The target is the small ribosomal subunit protein bS6 from Chloroflexota, a component of the bacterial ribosome, and the sequence used may cover only one domain of it.

Target sequence: MRNYELAFIADPELEEEALEELETKVKGWIESAGGTPGKFDRWGKRRLAYPIKKKSDGYYVFVNVEMPPQAGALIERNLRLSEQILRFMITLQEST

The starting design is a helical minibinder of 69 residues.

Starting sequence: NNKEKLIEEETSNFAKEIAIIKMEFIAVMEELEKNPEKKKELIAKMKELVKKAPKKSIEYFERIIKILQ

Co-folded model of the target and the binder:
């Protein structure tokens, strides 16, 4: 088990309910892969330097994840298939 | 103890700001691979991104831009 940070950019046009549903899906993908998701930290809408999937803005969300190293590939597969997630990045966090 | 928690929070926020810049940088690099004829335009966008980056990370991103030119 190691600590990771999942950062993802959501479709900026999602209403509150849709964003909550997306976060619930992401939480489920993490749990199904054997991880433990922390609190979702919404950083909000920001202008993108280059459009992604024809969107000029993106809604940034961060979540800390405790998971075995091999779980990341499973989560990434689901993230790539979601049309509501413009981009994501999973980064290993240093201990302490 | 409260000072330690404040420093930890600011460190986490700093890391998130860097992650934002990295994700946008990678997106521009991917577009450069698809459309190399847009090189000048895309390098200019990367330089604009670096201006918004935290000061300690600027040299790192500038070195990447130099390699791409």
């Amino acid at each position: 088990m190691r600590n990771y940070e999942l950062a993802f950019i959501a479709d900026p046009e999602l209403e509150e309910e849709a964003l909550e549903e997306l976060e619930t899906k992401v939480k489920g993908w993490i749990e199904s892969a054997g991880g433990t998701p922390g609190k979702f930290d919404r950083w909000g809408k920001r202008r993108l330097a280059y459009p992604i999937k024809k969107k000029s803005d993106g809604y940034y969300v961060f979540v800390n994840v405790e998971m075995p190293p091999q779980a990341g590939a499973l989560i990434e597969r689901n993230l790539r298939l979601s049309e509501q997630i413009l981009r994501f990045m999973i980064t290993l966090q240093e201990s302490t | 103890n409260n000072k330690e928690k404040l420093i930890e929070e600011e460190t986490s926020n700093f890391a998130k700001e860097i992650a934002i810049i990295k994700m946008e940088f990678i997106a521009v690099m991917e577009e450069l691979e698809k459309n190399p004829e847009k090189k000048k335009e895309l390098i200019a966008k990367m330089k604009e991104l670096v201006k918004k980056a935290p000061k300690k990370s600027i040299e790192y991103f500038e070195r990447i831009i130099k390699i791409l030119q």

The site spans a face of the target's β-sheet and an adjoining loop. The strands present the hydrophobic A7, I9, W43, Y60, F62 and M89 among the charged E5, D41, R46 and R87, while the loop contributes L48, A49, Y50 and I52. The binder lays its first helix across this surface, and its second helix meets the loop. All structures and binding effects described here come from computational prediction, not from experiment. Each step makes substitutions in the working design, the best binder found up to that point, and is judged against it.

Binding to the target under K16L/I20E is predicted to be severely impaired, and the variant cannot be placed reliably. The binder's K16 forms a salt bridge with the target's E5, and its I20 lies against the target's W43, R46, Y60 and F62. Leucine cannot keep the charge pair, and glutamate brings a carboxylate into a largely aromatic patch, so either could be responsible.

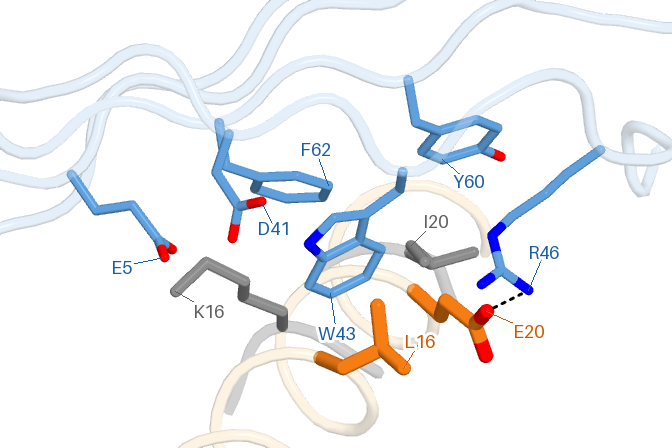
K16L/I20E beside the target's E5, W43, Y60 and F62, with old side chains in gray, new ones in orange and target residues in blue. These views use one predicted model apiece and draw its polar contacts as dashes; some don't hold up in repeat predictions, and the text doesn't count them.

Engagement of the target by the K16R/A19L variant intensifies in the prediction. Arginine keeps the contacts with the target's E5, W43 and F62, and its broad guanidinium group also pairs with D41. Leucine rests against the target's F62 and M89, which alanine only grazes, plausibly filling a hydrophobic gap. Elsewhere, the binder's I26 gains contact with the target's R87, while the binder's E24 loses its hydrogen bond to the target's Y60. Both substitutions enter the working design, with the credit shared.

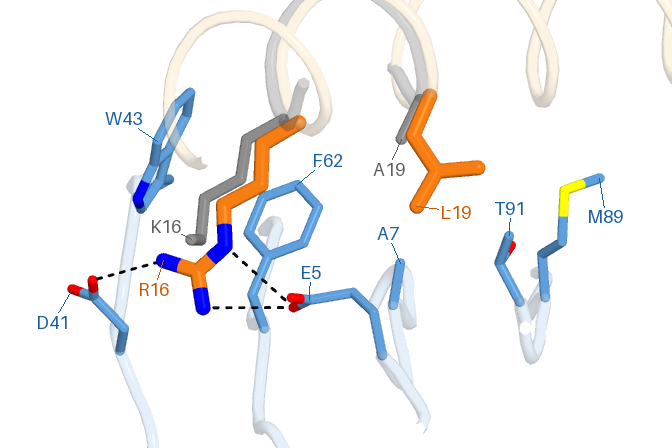
K16R/A19L with the target's E5, D41, W43, F62 and M89.

Carrying L19F/I20L, the binder is expected to bind far worse than the working design, and its position on the target becomes uncertain. Both residues stay hydrophobic, which suggests that shape matters around the target's F62. A rigid ring at 19 may be too bulky, or leucine at 20 may fit the aromatic patch less well than the β-branched isoleucine.

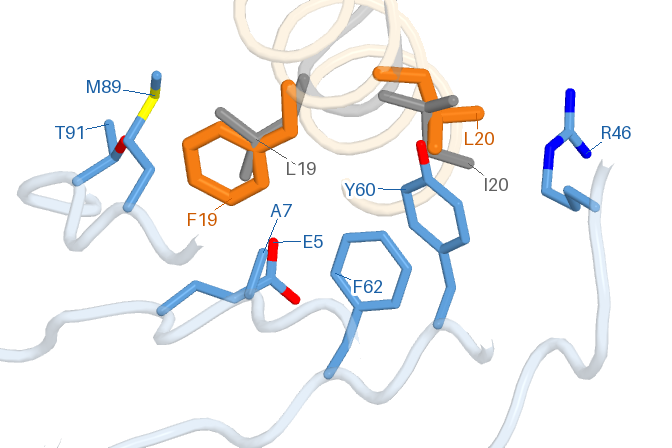
L19F/I20L with the target's R46, Y60, F62 and M89.

As a result of E17N/E31N, predicted affinity decreases sharply, leaving no dependable model of the complex. In the working design, E17 lies against the target's W43, and E31 touches and hydrogen-bonds to the target's Y50. Asparagine is shorter, uncharged and less favorable in a helix, so it may fall short of these rings or unsettle the helix itself.

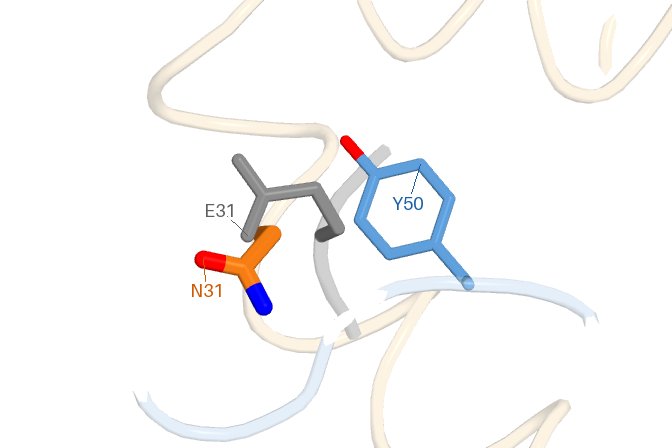
E31N beside the target's Y50.

R16V/I26P/E31K likely disfavors complex formation strongly, as no convincing bound arrangement emerges. Valine cannot form the salt bridges to the target's E5 and D41, and lysine reverses the charge beside its Y50. Proline replaces a residue touching the target's R87 and removes a backbone hydrogen-bond donor within the first helix. Any of these could explain the loss.

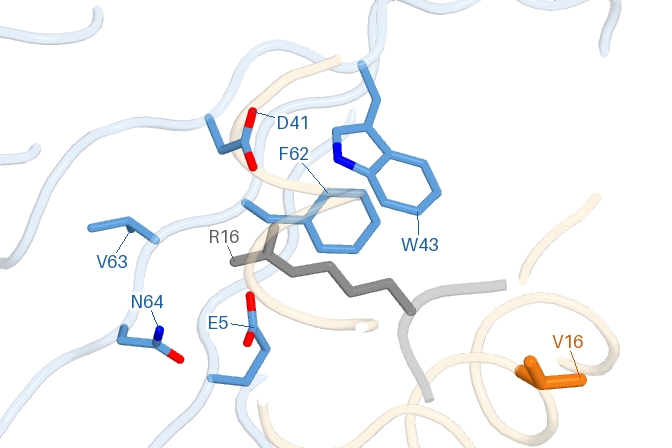
R16V, laid onto the earlier design's pose, with the target's E5, D41, W43 and F62.

Binding under R16M/E24M is predicted to be greatly impaired, and the binder finds no well-defined placement. Methionine preserves much of the length of both residues but neither charge. It cannot pair with the target's E5 and D41 from position 16, and it is a poor substitute for E24 as a hydrogen-bond acceptor at the backbone of the target's A49.

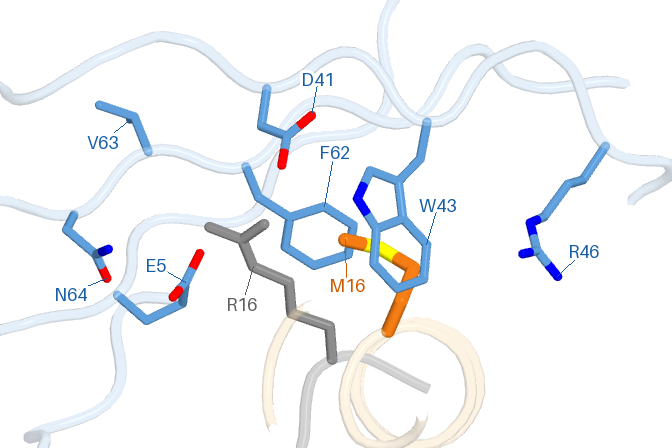
R16M, laid onto the earlier design's pose, with the target's E5, D41, W43 and F62.

Modelled engagement by the E24D/L42F variant wanes drastically, and its docking is unresolved. Aspartate keeps the charge of E24 but holds it closer to the helix, perhaps in an awkward position beside the target's L48 and A49. On the second helix, phenylalanine may crowd the target's Y50, which L42 already touches.

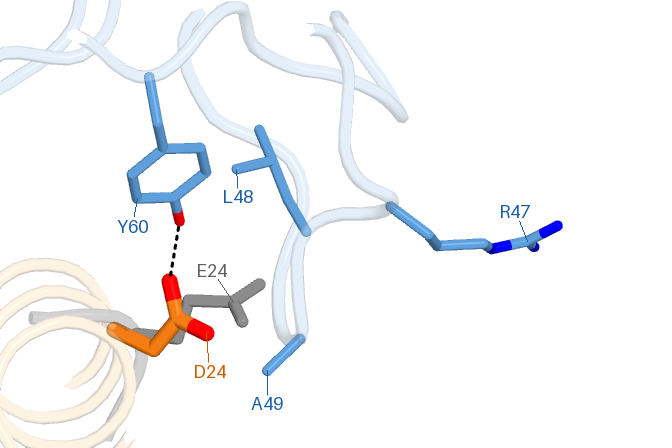
E24D with the target's R47, L48, A49 and Y60.

Carrying E24G/E41D, the binder is predicted to bind about as well as the working design. Glycine gives up the contacts with the target's L48 and A49, and aspartate loses the marginal contact of E41 with the target's Y50. The target's R87 also loses its contacts with the binder's I26 and A27 and its hydrogen bond to the backbone of the binder's M23. The contacts do not explain this tolerance, but it suggests that the E24 side chain is dispensable. With no gain, neither substitution is kept.

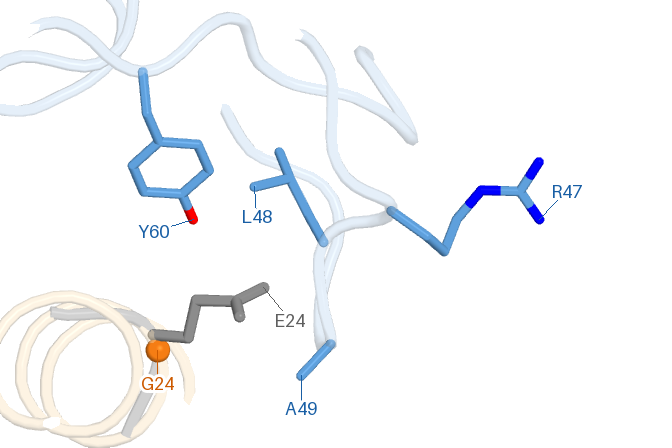
E24G with the target's R47, L48, A49 and Y60.

As a result of M23P/E31R/K45A, computed affinity falls steeply, and no trustworthy complex is obtained. The binder's M23 lies across the target's A7, F8, I9, R87, F88 and M89, so proline would both vacate a broad surface and distort the helix. That is a plausible cause, but it is not isolated from the charge reversal beside the target's Y50 or the trimming of K45, which only brushes the target's A49.

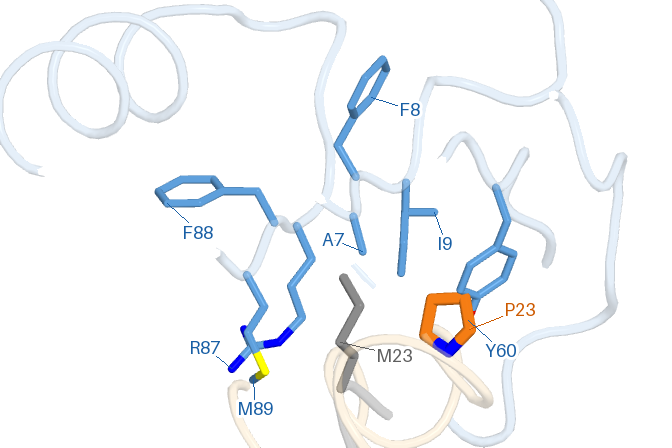
M23P, laid onto the earlier design's pose, with the target's A7, I9, R87 and M89.

N13M/E41R likely weighs heavily against complex formation, with the binding mode left undetermined. The binder's N13 touches the target's W43, and its E41 scarcely reaches the target's Y50. These modest contacts do not account for so large an effect, although the charge reversal at 41 might disturb the binder's own second helix.

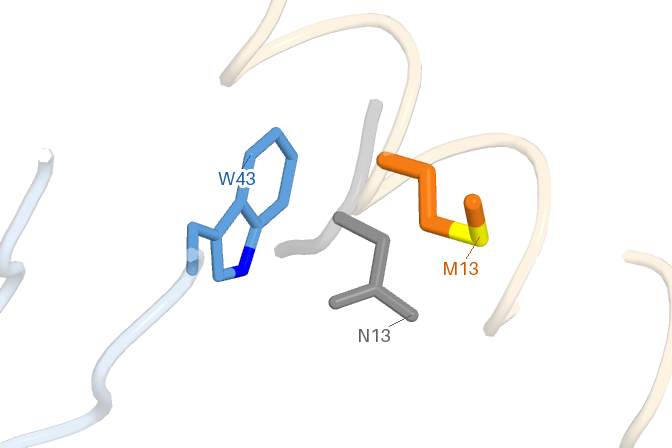
N13M beside the target's W43.

Binding under E24R/A27D is expected to be badly impaired, and the variant takes up no clear position. Arginine brings bulk and positive charge to where E24 accepts a hydrogen bond from the target's backbone, close to the target's R46 and R47. Aspartate places a short, charged side chain where A27 sits against the target's I52 and R87, and may be costly to shield from water there.

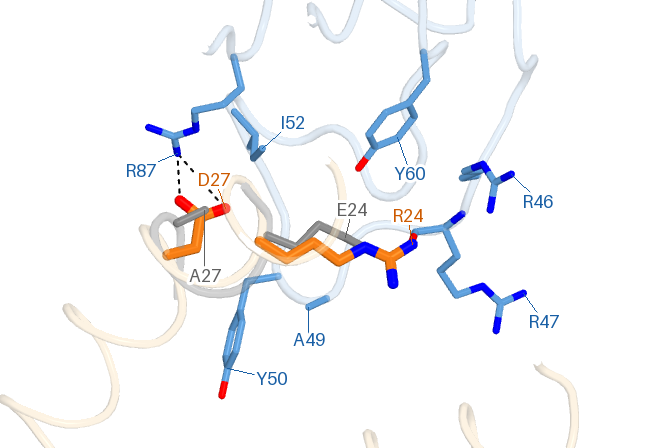
E24R/A27D with the target's R46, R47, A49, I52 and R87.

Predicted engagement by the M23F/A27M variant drops greatly, again without a reliable placement. These positions lie one helical turn apart, and both adjoin the target's R87. Enlarging them together may overfill the space, and a rigid phenylalanine may not follow the surface around the target's I9 and M89 as flexible methionine does.

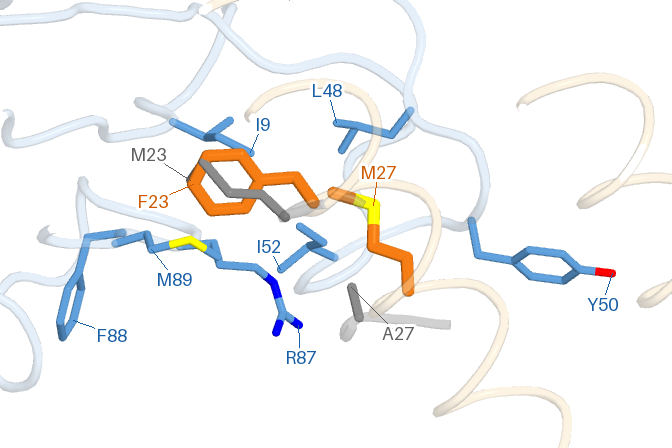
M23F/A27M with the target's I9, I52, R87 and M89.

Carrying A27E/V28I/E41S, the binder is predicted to bind better than the working design. Glutamate at 27 keeps contact with the target's I52 and forms a salt bridge with its R87. Isoleucine at 28 settles against the target's Y50, which valine only skims, whereas serine at 41 makes no lasting contact. The binder's E24 also regains its hydrogen bond to the target's Y60. All three substitutions pass into the working design.

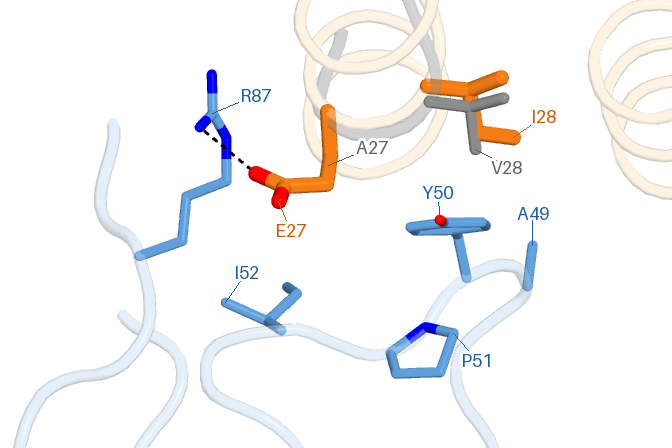
A27E/V28I with the target's Y50, I52 and R87.

As a result of E27A/S41E, predicted affinity increases again, and this variant becomes the working design. Alanine trades the salt bridge for simple contact with the target's I52 and R87, E41 once more grazes the target's Y50, and the binder's E31 loses its hydrogen bond to that tyrosine. The contacts give no clear reason for the gain. These reversions do, however, leave V28I as the only difference from the K16R/A19L design, so its benefit is isolated and probably reflects better coverage of the tyrosine ring.

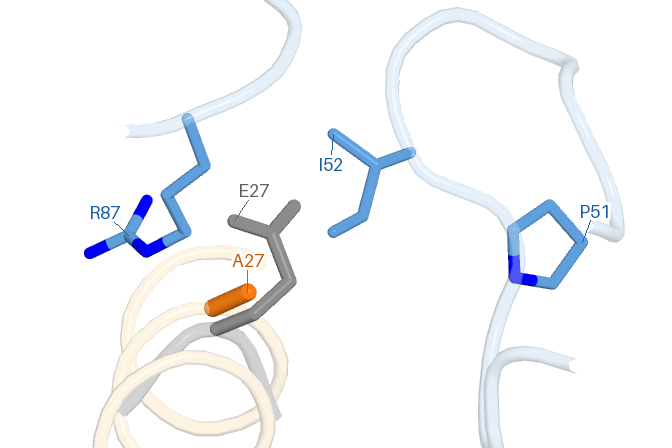
E27A with the target's P51, I52 and R87.

S12K/A15F/I28L likely disfavors complex formation, though the binder remains docked. Lysine at 12 adds a salt bridge to the target's D41, phenylalanine at 15 finds no consistent partner, and leucine at 28 still touches the target's Y50. No lost contact explains the decline. Leucine may fit the ring less well, or the other substitutions may carry costs that the new salt bridge does not repay.

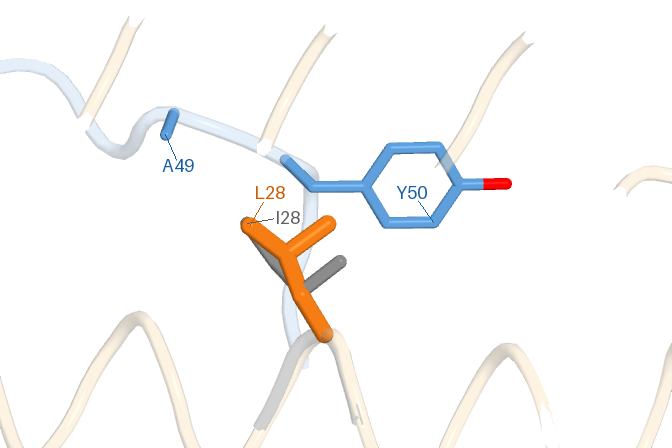
I28L with the target's A49 and Y50.

Binding under R16Q/E30D is predicted to be strongly impaired. Glutamine stays against the target's W43 and F62 and hydrogen-bonds to its E5 and W43, but the salt bridges to E5 and D41 are gone. Aspartate at 30 still pairs with the target's R87, although that arginine loses its contact with the binder's I26 and its hydrogen bond to the binder's M23 backbone. Neutral hydrogen bonds may be a poor replacement for charge at 16, and the shorter acid may draw the arginine out of position.

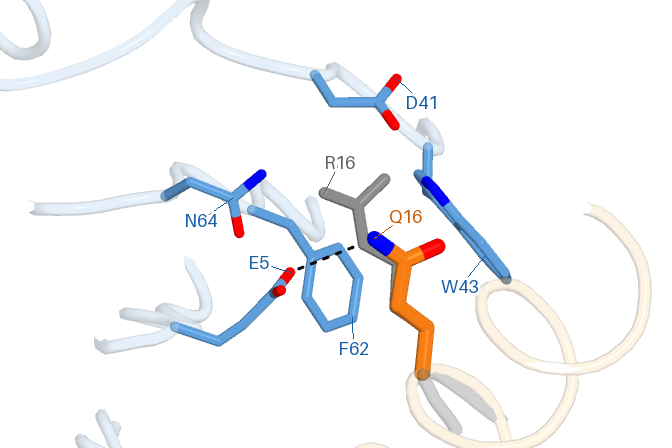
R16Q with the target's E5, D41, W43 and F62.

Engagement by the R16K/E41R variant wanes sharply in the prediction, and the complex is poorly defined. Returning to lysine probably forfeits the pairing with the target's D41, but lysine is compatible with a docked complex in the starting design. Suspicion therefore also falls on E41R, which appears in the unfavorable N13M/E41R variant too, although it is never tested alone.

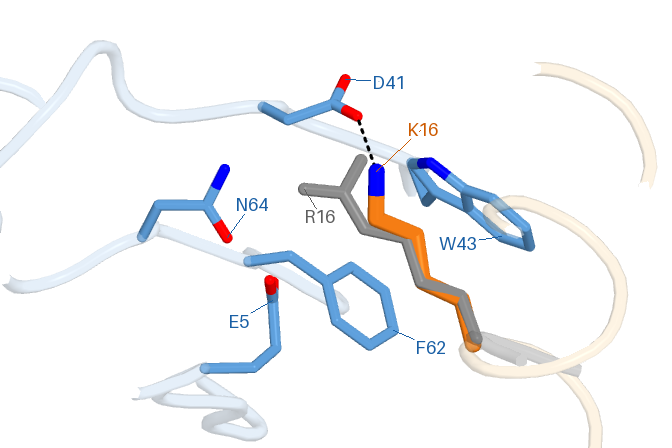
R16K with the target's E5, D41, W43 and F62.

Carrying E24T/E30I, the binder is expected to bind far worse than the working design and has no assured placement. Threonine is probably too short for the hydrogen bonds from E24 to the target's A49 and Y60, and isoleucine cannot form the salt bridge to the target's R87. Since a variant with glycine at 24 is tolerated, the lost charge at 30 or the addition of two β-branched residues to the helix seems the likelier cause.

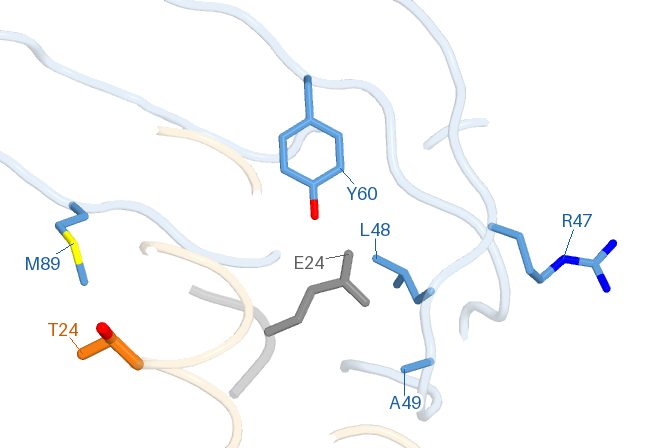
E24T, laid onto the earlier design's pose, with the target's L48, A49 and Y60.

The best design overall is the one reached through E27A/S41E, which differs from the start by K16R/A19L/V28I. It is predicted to bind far better than the starting design, and its interface is modelled with confidence.

Final sequence: NNKEKLIEEETSNFAREILIIKMEFIAIMEELEKNPEKKKELIAKMKELVKKAPKKSIEYFERIIKILQ

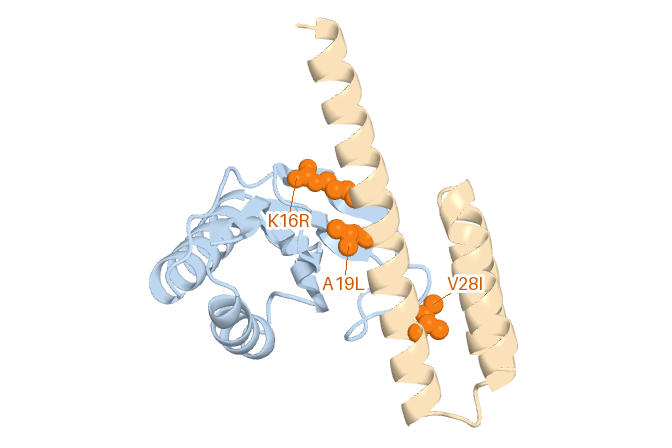
The whole final complex, with the target in pale blue, the binder in pale orange and the side chains that differ from the start as orange spheres.

For this target, the predictions favor a continuous helix with a closely fitted hydrophobic center and complementary charges on either side. On one side, arginine at binder position 16 pairs with the target's E5 and D41 and lies over its W43 and F62, supported by the binder's N13 and E17. On the other, glutamate at 30 pairs with the target's R87. Between them, leucine at 19, isoleucine at 20 and methionine at 23 cover the sheet around the target's Y60, F62, I9 and M89. Alanine suffices at 27, where a salt bridge to the target's R87 is not required. Isoleucine at 28, the one substitution with an isolated benefit, meets the target's Y50 together with the binder's E31 and L42. Glutamate at 24 suits the loop backbone, although it appears dispensable.

The predictions disfavor variants with a neutral residue at 16, proline in the first helix, phenylalanine at 19, 23 or 42, a charge at 20, or a positive residue at 24, 31 or 41. Because these substitutions are made in combination, each warning is provisional. Overall, the modelled gains come from modestly extending side chains toward nearby target residues while keeping the existing charge pairs and hydrophobic center intact.